Interviewer: Which surface of the target does this minibinder cover?

Designer: A patch of strands and adjoining loops on bL21, a protein of the bacterial large ribosomal subunit. All structures and binding changes here are computed predictions, not observations.

Interviewer: The target sequence is: MYAIVETGGKQYRATQGTVLQVEKLDGAVGSTVTLDKVLLISGEWTTKVGTPVIPKAKVTGEIVAQGRTPKIIVFKKKRRKAYRRSRGHRQSFTSVKITGISEG

The 90-residue starting binder is: DEEAREIAMHHRGIVRYIGQNKEVGALIKRLLAKYRERDPERYRILQELATEHRSIQRDIAEAVLNSYFPLNIIANRIARLRARAEAVAQ

Structure prediction before any mutation:
């Protein structure tokens, strides 16, 4: 059984026991979060789909990490080789271990 | 407007194919129970059909996320799966 959830403008496949890296969510590591924008729940033989979300459905998880992606170093190839500029861009993320899927 | 109508038509198609795939799934499930430990060859084939059924569920999920997903692919796969399951039932 899995669900498709939407958070931070992105969609994720959630299966109990898996860890998802999602757009940043507020909360301390170890705290519980609830994702209530559930678009689809797929069981072994059945599928439930929302219009656009399934009412009262939710996915629960535990925050296991808060972090930022590694710095991206951009080199300007067209400029002379002696010129190197490091520009860091790091996106915040939250890793969530999925603990439950509720159909409502 | 026209985009909203197309999205609504796509969603109705998804709902239709969810229902059709559920019916085929029920048939496969029933046949698995019927032949379990009684007909190993038919049981093995039915396990392959169950895998195909799950693959069609993934196509349906993809179609939910992508309004340009060609629903005729899903329809054709369901029809073929149903025919295979019915052949095993005979």
């Amino acid at each position: 059984m899995y669900a498709i959830v939407e958070t931070g403008g992105k969609q994720y496949r959630a299966t109990q026991g898996t860890v998802l890296q999602v757009e940043k969510l507020d909360g301390a590591v170890g705290s519980t979060v609830t994702l209530d924008k559930v678009l689809l729940i797929s069981g072994e033989w059945t599928t439930k789909v929302g219009t656009p979300v399934i009412p009262k459905a939710k996915v629960t998880g535990e925050i296991v990490a808060q972090g930022r992606t590694p710095k991206i170093i951009v080199f300007k190839k067209k400029r002379r080789k002696a010129y190197r500029r490091s520009r860091g861009h790091r996106q915040s993320f939250t890793s969530v271990k999925i603990t439950g899927i509720s159909e409502g | 407007d026209e985009e909203a109508r197309e999205i609504a038509m796509h969603h109705r198609g998804i709902v239709r194919y969810i229902g059709q795939n559920k019916e085929v799934g029920a048939l496969i499930k029933r046949l698995l129970a019927k032949y379990r430990e009684r007909d190993p060859e038919r049981y093995r084939i039915l396990q392959e059909l169950a895998t195909e059924h799950r693959s069609i569920q993934r196509d349906i999920a993809e179609a939910v996320l992508n309004s340009y997903f060609p629903l005729n692919i899903i329809a054709n796969r369901i029809a073929r799966l149903r025919a295979r399951a019915e052949a095993v039932a005979q």

How do they meet?

Designer: Binder helices 1 and 2 surround the target's loop residue Trp45. Helix 1 also reaches target Thr47 and Val49, and helix 2 reaches target Ile4, Gln11 and Leu40, all in strands. Each trial edits the running best binder, initially this one.

Interviewer: Take glycine in place of Leu32, which touches target Trp45, and phenylalanine in place of Leu65, which touches target Ile4 and Gln11. What is the expected outcome?

Designer: Binding is likely much impaired, with no reliable pose. Glycine may loosen helix 1, or phenylalanine may crowd the strands; their effects can't be separated.

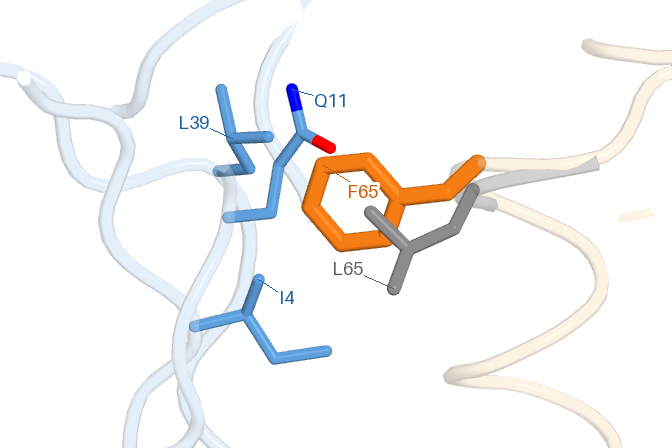
Phenylalanine (orange) in place of Leu65 (gray), laid onto the earlier pose, with target Ile4, Gln11 and Leu39 (blue). Throughout, dashed lines are the polar contacts of just the one model drawn; the text follows the consensus of the predictions, so the two can differ.

Interviewer: Does lysine in place of Leu32 alone, beside target Trp45, gain or lose affinity?

Designer: It loses a great deal of predicted affinity, and its placement is uncertain. A charged group probably substitutes poorly for leucine against the indole ring.

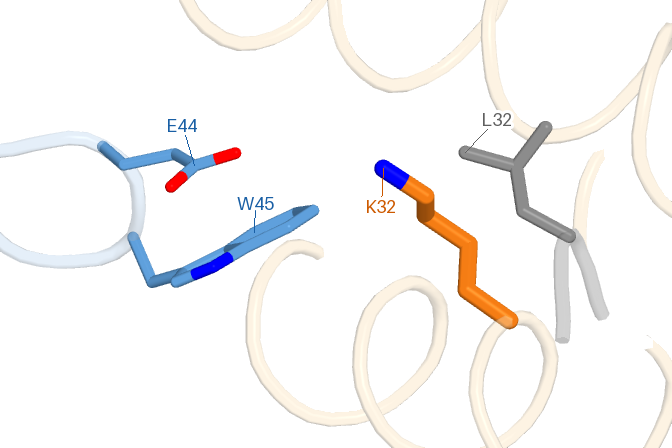
Lysine in place of Leu32, with target Glu44 and Trp45.

Interviewer: Binder Lys22, in helix 1, only grazes target Trp45 and Thr46. With asparagine in its place, is binding increased, decreased or unchanged?

Designer: Increased, in the prediction, so the edit carries forward. Asn22 rests against target Thr46 and hydrogen-bonds to the backbone of target Thr47, while binder Gln57 trades its bond to the target's Thr46 backbone for one to Thr47. The short amide seems suited to reaching that strand's backbone.

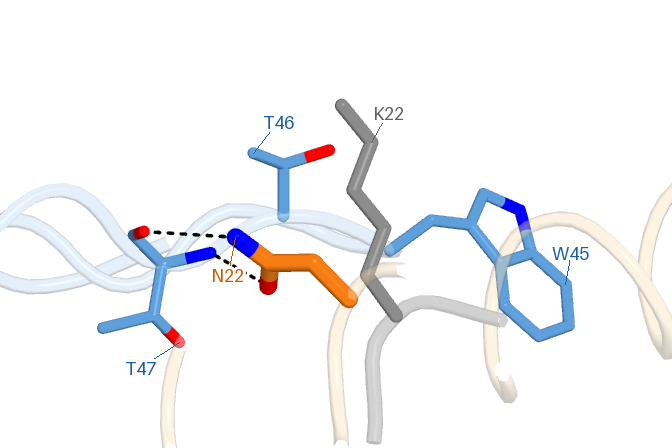
Asparagine in place of Lys22, with target Trp45, Thr46 and Thr47.

Interviewer: Now leucine in place of Gly25, which brushes target Trp45, and serine in place of His53, which lies against it. Which binds more strongly, variant or running best?

Designer: The running best, by prediction. Leu25 meets the tryptophan, but Ser53 has no stable contact, and binder Ile28 and Ala50 lose the ring. New hydrogen bonds elsewhere apparently don't repay the disturbed packing.

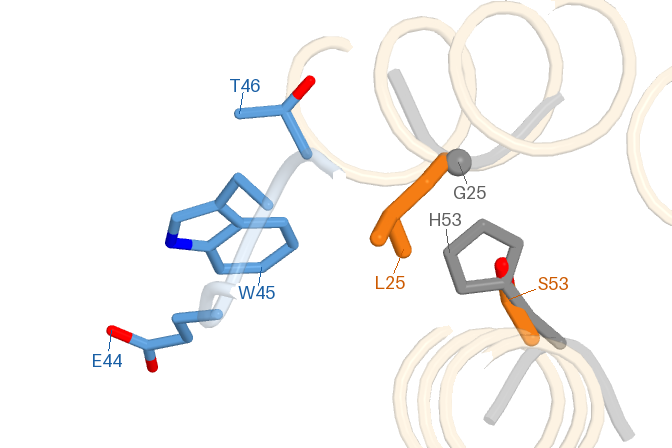
Leucine in place of Gly25 and serine in place of His53, with target Glu44, Trp45 and Thr46.

Interviewer: What do you expect from arginine in place of Lys29 and phenylalanine in place of His53, both touching target Trp45?

Designer: Likely comparable binding, so neither is kept. Both still touch the tryptophan, and binder Arg54 gains a salt bridge to target Glu44. Each edit roughly preserves shape, which may explain the tolerance.

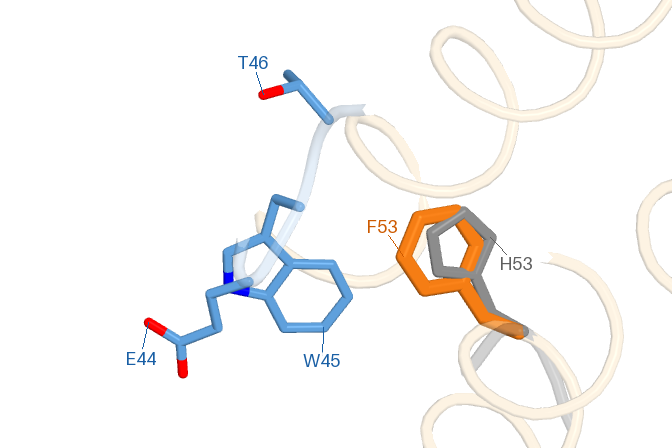
Phenylalanine in place of His53, with target Glu44, Trp45 and Thr46.

Interviewer: Does serine in place of Asn22, the partner of target Thr46 and Thr47, gain or lose affinity?

Designer: It is predicted to lose heavily. Ser22 only skims target Trp45 through Thr47, and binder His11 loses its bond to the backbone of target Gly50. Serine is probably too short to reproduce asparagine's hydrogen bond.

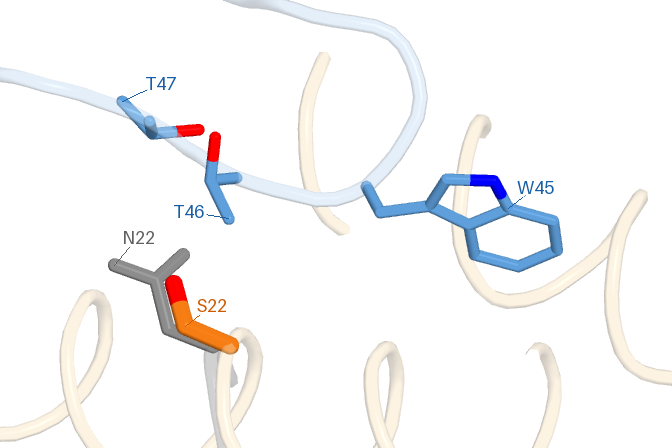
Serine in place of Asn22, with target Trp45, Thr46 and Thr47.

Interviewer: How would you classify isoleucine in place of Ala61, in helix 2, currently against target Tyr2?

Designer: Computed binding is decreased. Ile61 reaches target Tyr2, Ile4 and Leu40, but the pose shifts, and binder His11, Val64 and Leu65 lose contacts. The branched side chain may push the helix out of position.

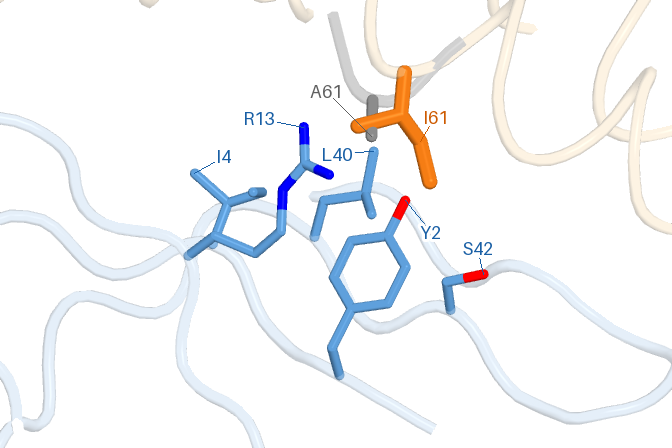
Isoleucine in place of Ala61, with target Tyr2, Ile4 and Leu40.

Interviewer: Rank glutamate in place of Gly25, at the edge of target Trp45, against the running best.

Designer: The running best is predicted to be far stronger. The variant has no dependable pose; there may be little room for a charged side chain beside the ring.

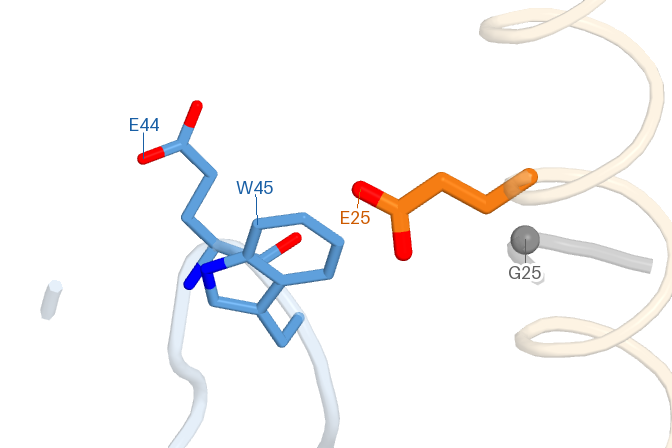
Glutamate in place of Gly25, with target Glu44 and Trp45.

Interviewer: What about methionine in place of Ile18, which contacts target Thr47 and Val49, with phenylalanine in place of Ala61, by target Tyr2?

Designer: Binding is likely much impaired. Met18 adds target Lys48, Phe61 adds target Ile4 and Arg13, and packing on target Val49 grows. These contacts don't explain the loss, though bulk at binder position 61 is again a suspect.

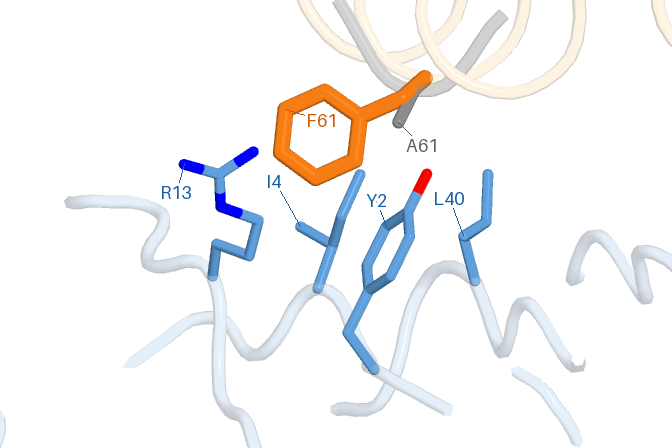
Phenylalanine in place of Ala61, with target Tyr2, Ile4, Arg13 and Leu40.

Interviewer: Does methionine in place of Leu65, over target Ile4 and Gln11, gain or lose affinity?

Designer: It gains predicted affinity and is kept. Met65 holds both partners, binder Ala61 gains target Ile4, and binder Val64 gains target Leu39. A flexible, unbranched chain may let helix 2 settle better, although binder Arg58 now approaches the likewise positive target Arg13.

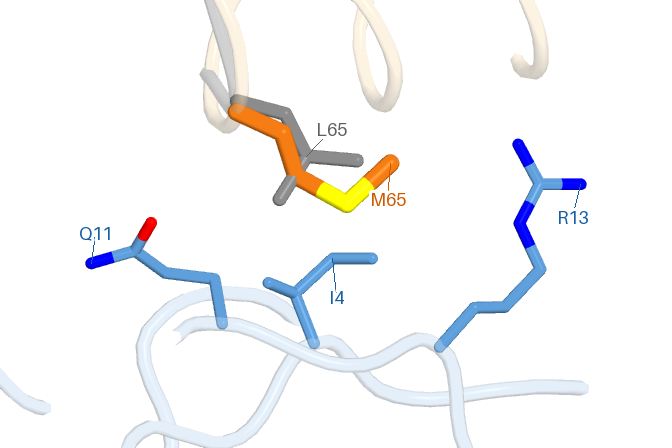
Methionine in place of Leu65, with target Ile4, Gln11 and Arg13.

Interviewer: With tryptophan in place of Met65, on those same partners, is binding increased, decreased or unchanged?

Designer: Sharply decreased, as modelled. Trp65 still touches target Ile4 and Gln11, but the packing just gained by binder Ala61 and Val64 disappears. The rigid ring probably props the helix away.

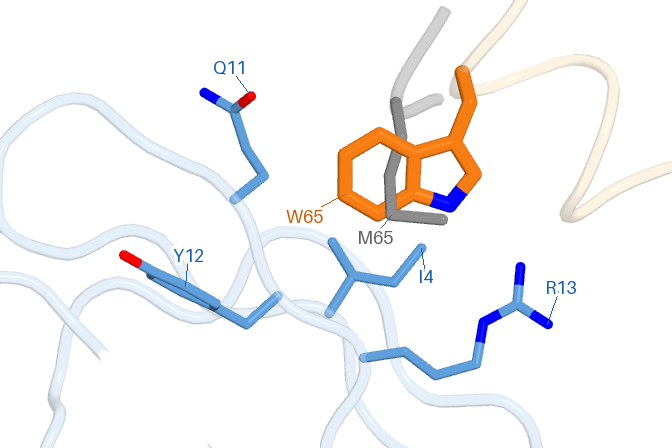
Tryptophan in place of Met65, with target Ile4, Gln11, Tyr12 and Arg13.

Interviewer: How does lysine in place of His53, which flanks target Trp45 from helix 2, rank?

Designer: The running best is expected to bind far more strongly. Lys53 bonds to the tryptophan's backbone instead of packing against it, and binder Gln57 switches from target Thr47 to Ser42. Given the tolerated phenylalanine variant, this position seems to prefer a ring.

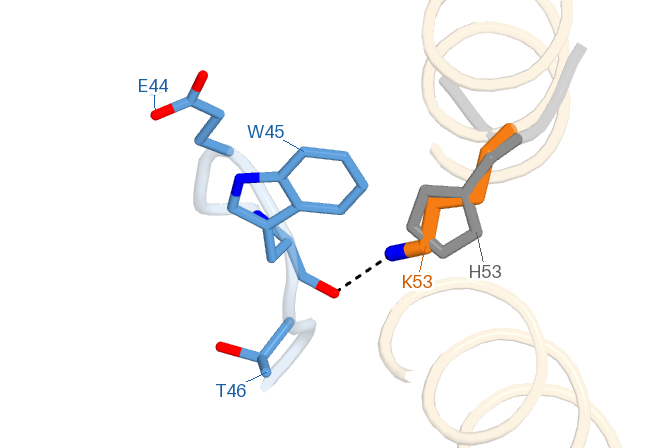
Lysine in place of His53, with target Glu44, Trp45 and Thr46.

Interviewer: What is expected of leucine in place of Ile18, on target Thr47 and Val49, plus lysine in place of Ala50, on target Trp45?

Designer: Likely impaired binding. Both keep those partners, Leu18 adds target Lys48, and Lys50 forms a salt bridge with target Glu44. The contacts leave the loss unexplained, and neither edit is isolated.

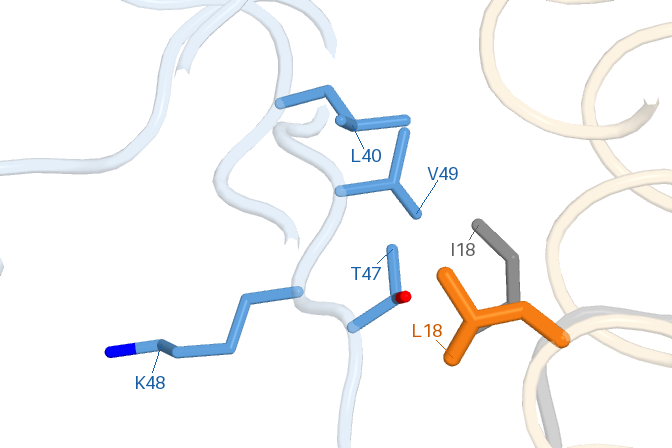
Leucine in place of Ile18, with target Thr47, Lys48 and Val49.

Interviewer: Binder His11 bonds to the backbone of target Gly50 and touches Thr51; binder Gln57 bonds with target Tyr2, Gly43 and Thr47. With glutamate in place of His11 and lysine in place of Gln57, is affinity gained or lost?

Designer: Lost, the prediction says. Glu11 makes no lasting contact, and Lys57 bonds only to the backbone of target Gly43 and Glu44. Lost hydrogen bonds at either position could be responsible.

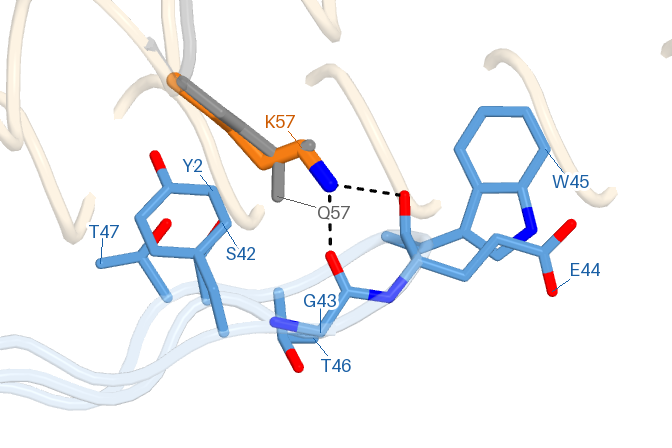
Lysine in place of Gln57, with target Tyr2, Gly43, Glu44 and Thr47.

Interviewer: Classify serine in place of Gly25, which hardly meets target Trp45.

Designer: Predicted binding is greatly decreased, although Ser25 touches the tryptophan and bonds to its backbone. Those contacts offer no explanation, but every variant replacing this glycine fares worse, suggesting that the ring needs the space.

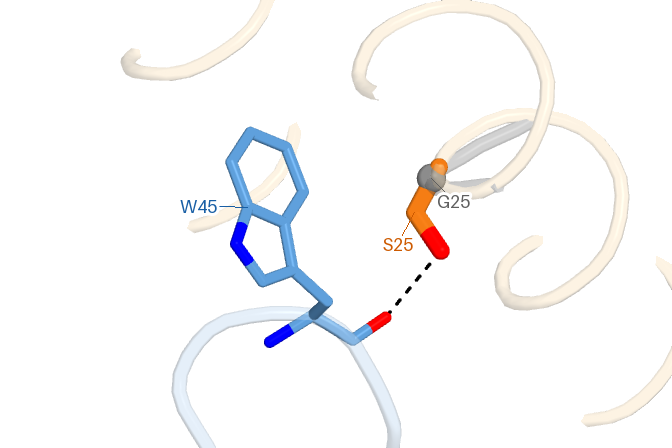
Serine in place of Gly25, with target Trp45.

Interviewer: Rank tyrosine in place of Leu32 with leucine in place of Ala50. Both original residues border target Trp45.

Designer: The running best is computed to be much stronger. Tyr32 makes no consistent contact, while Leu50 stays on the tryptophan and binder Arg54 pairs with target Glu44. Either larger residue might distort the pocket.

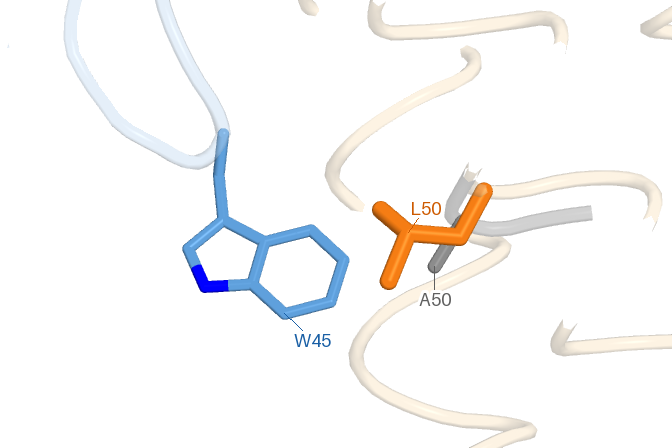
Leucine in place of Ala50 in the paired variant, with target Trp45.

Interviewer: And the outcome for leucine in place of Ala50 alone, beside that tryptophan?

Designer: Binding is likely much impaired, so this edit suffices for a large loss. Leu50 touches target Trp45 and the same salt bridge forms, but binder Ile28 loses the ring. Leucine probably overfills the pocket, as lysine here may also do.

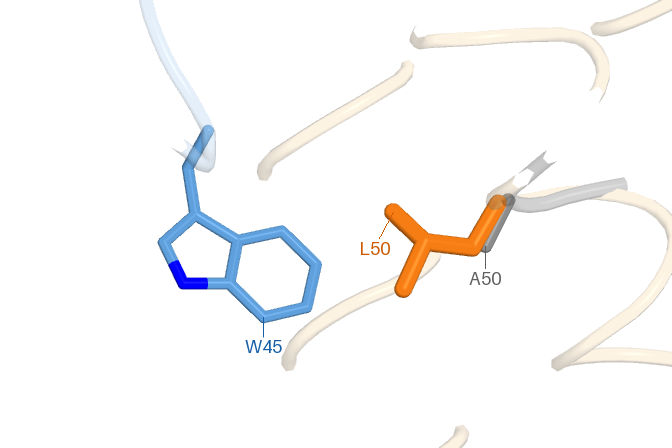
Leucine in place of Ala50 alone, with target Trp45.

Interviewer: Take alanine in place of Ile18, against target Thr47 and Val49, and aspartate in place of Arg58, near target Arg13. Gain or loss?

Designer: A predicted gain in affinity, and both are kept. Ala18 retains target Thr47, while binder Ile14 and Val15 take over target Val49. Asp58 hydrogen-bonds to target Tyr2, which binder Gln57 releases, and binder Arg54 bonds to target Ser42. Relieved charge repulsion and a closer fit of helix 1 are both plausible; neither edit can claim the credit alone.

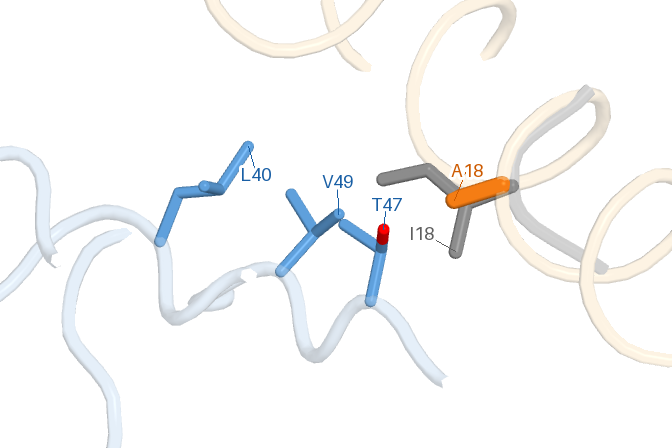
Alanine in place of Ile18, with target Leu40, Thr47 and Val49.

Interviewer: Which design is best overall?

Designer: That one, predicted to bind far better than the start. It carries Ala18, Asn22, Asp58 and Met65: DEEAREIAMHHRGIVRYAGQNNEVGALIKRLLAKYRERDPERYRILQELATEHRSIQDDIAEAVMNSYFPLNIIANRIARLRARAEAVAQ

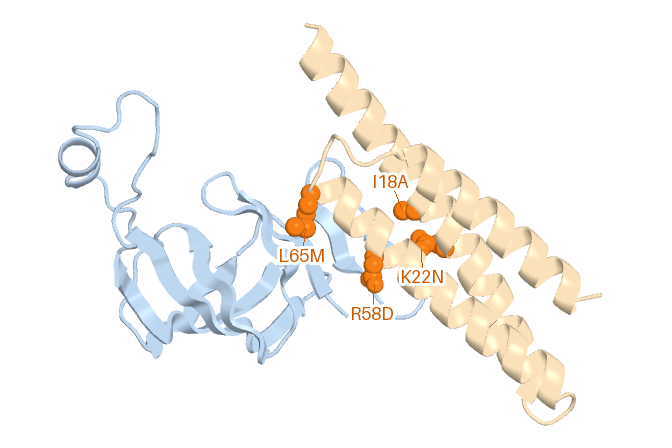
The final complex, with the target pale blue, the binder pale orange and side chains that differ from the start as orange spheres.

Interviewer: What does this target want from a binder?

Designer: The predictions favor a snug pocket for target Trp45, lined by binder Ile28, Lys29 and Leu32, with a ring at 53, glycine at 25 and alanine at 50. Around it, they favor polar side chains that reach the target's backbone: binder His11, Asn22, Arg54 and Gln57.

Over the strands, they favor modest nonpolar residues: binder Ile14, Val15, Ala61, Val64 and a flexible Met65. A small residue at 18 and an acid at 58 are favored as a pair.

They disfavor lysine at binder positions 32 and 53, serine at 22, any tested side chain at 25, added bulk at 50 or 61, and large rings at 65. Extra contacts often accompany weaker predicted binding here, so a side chain should leave its neighbours room to keep theirs.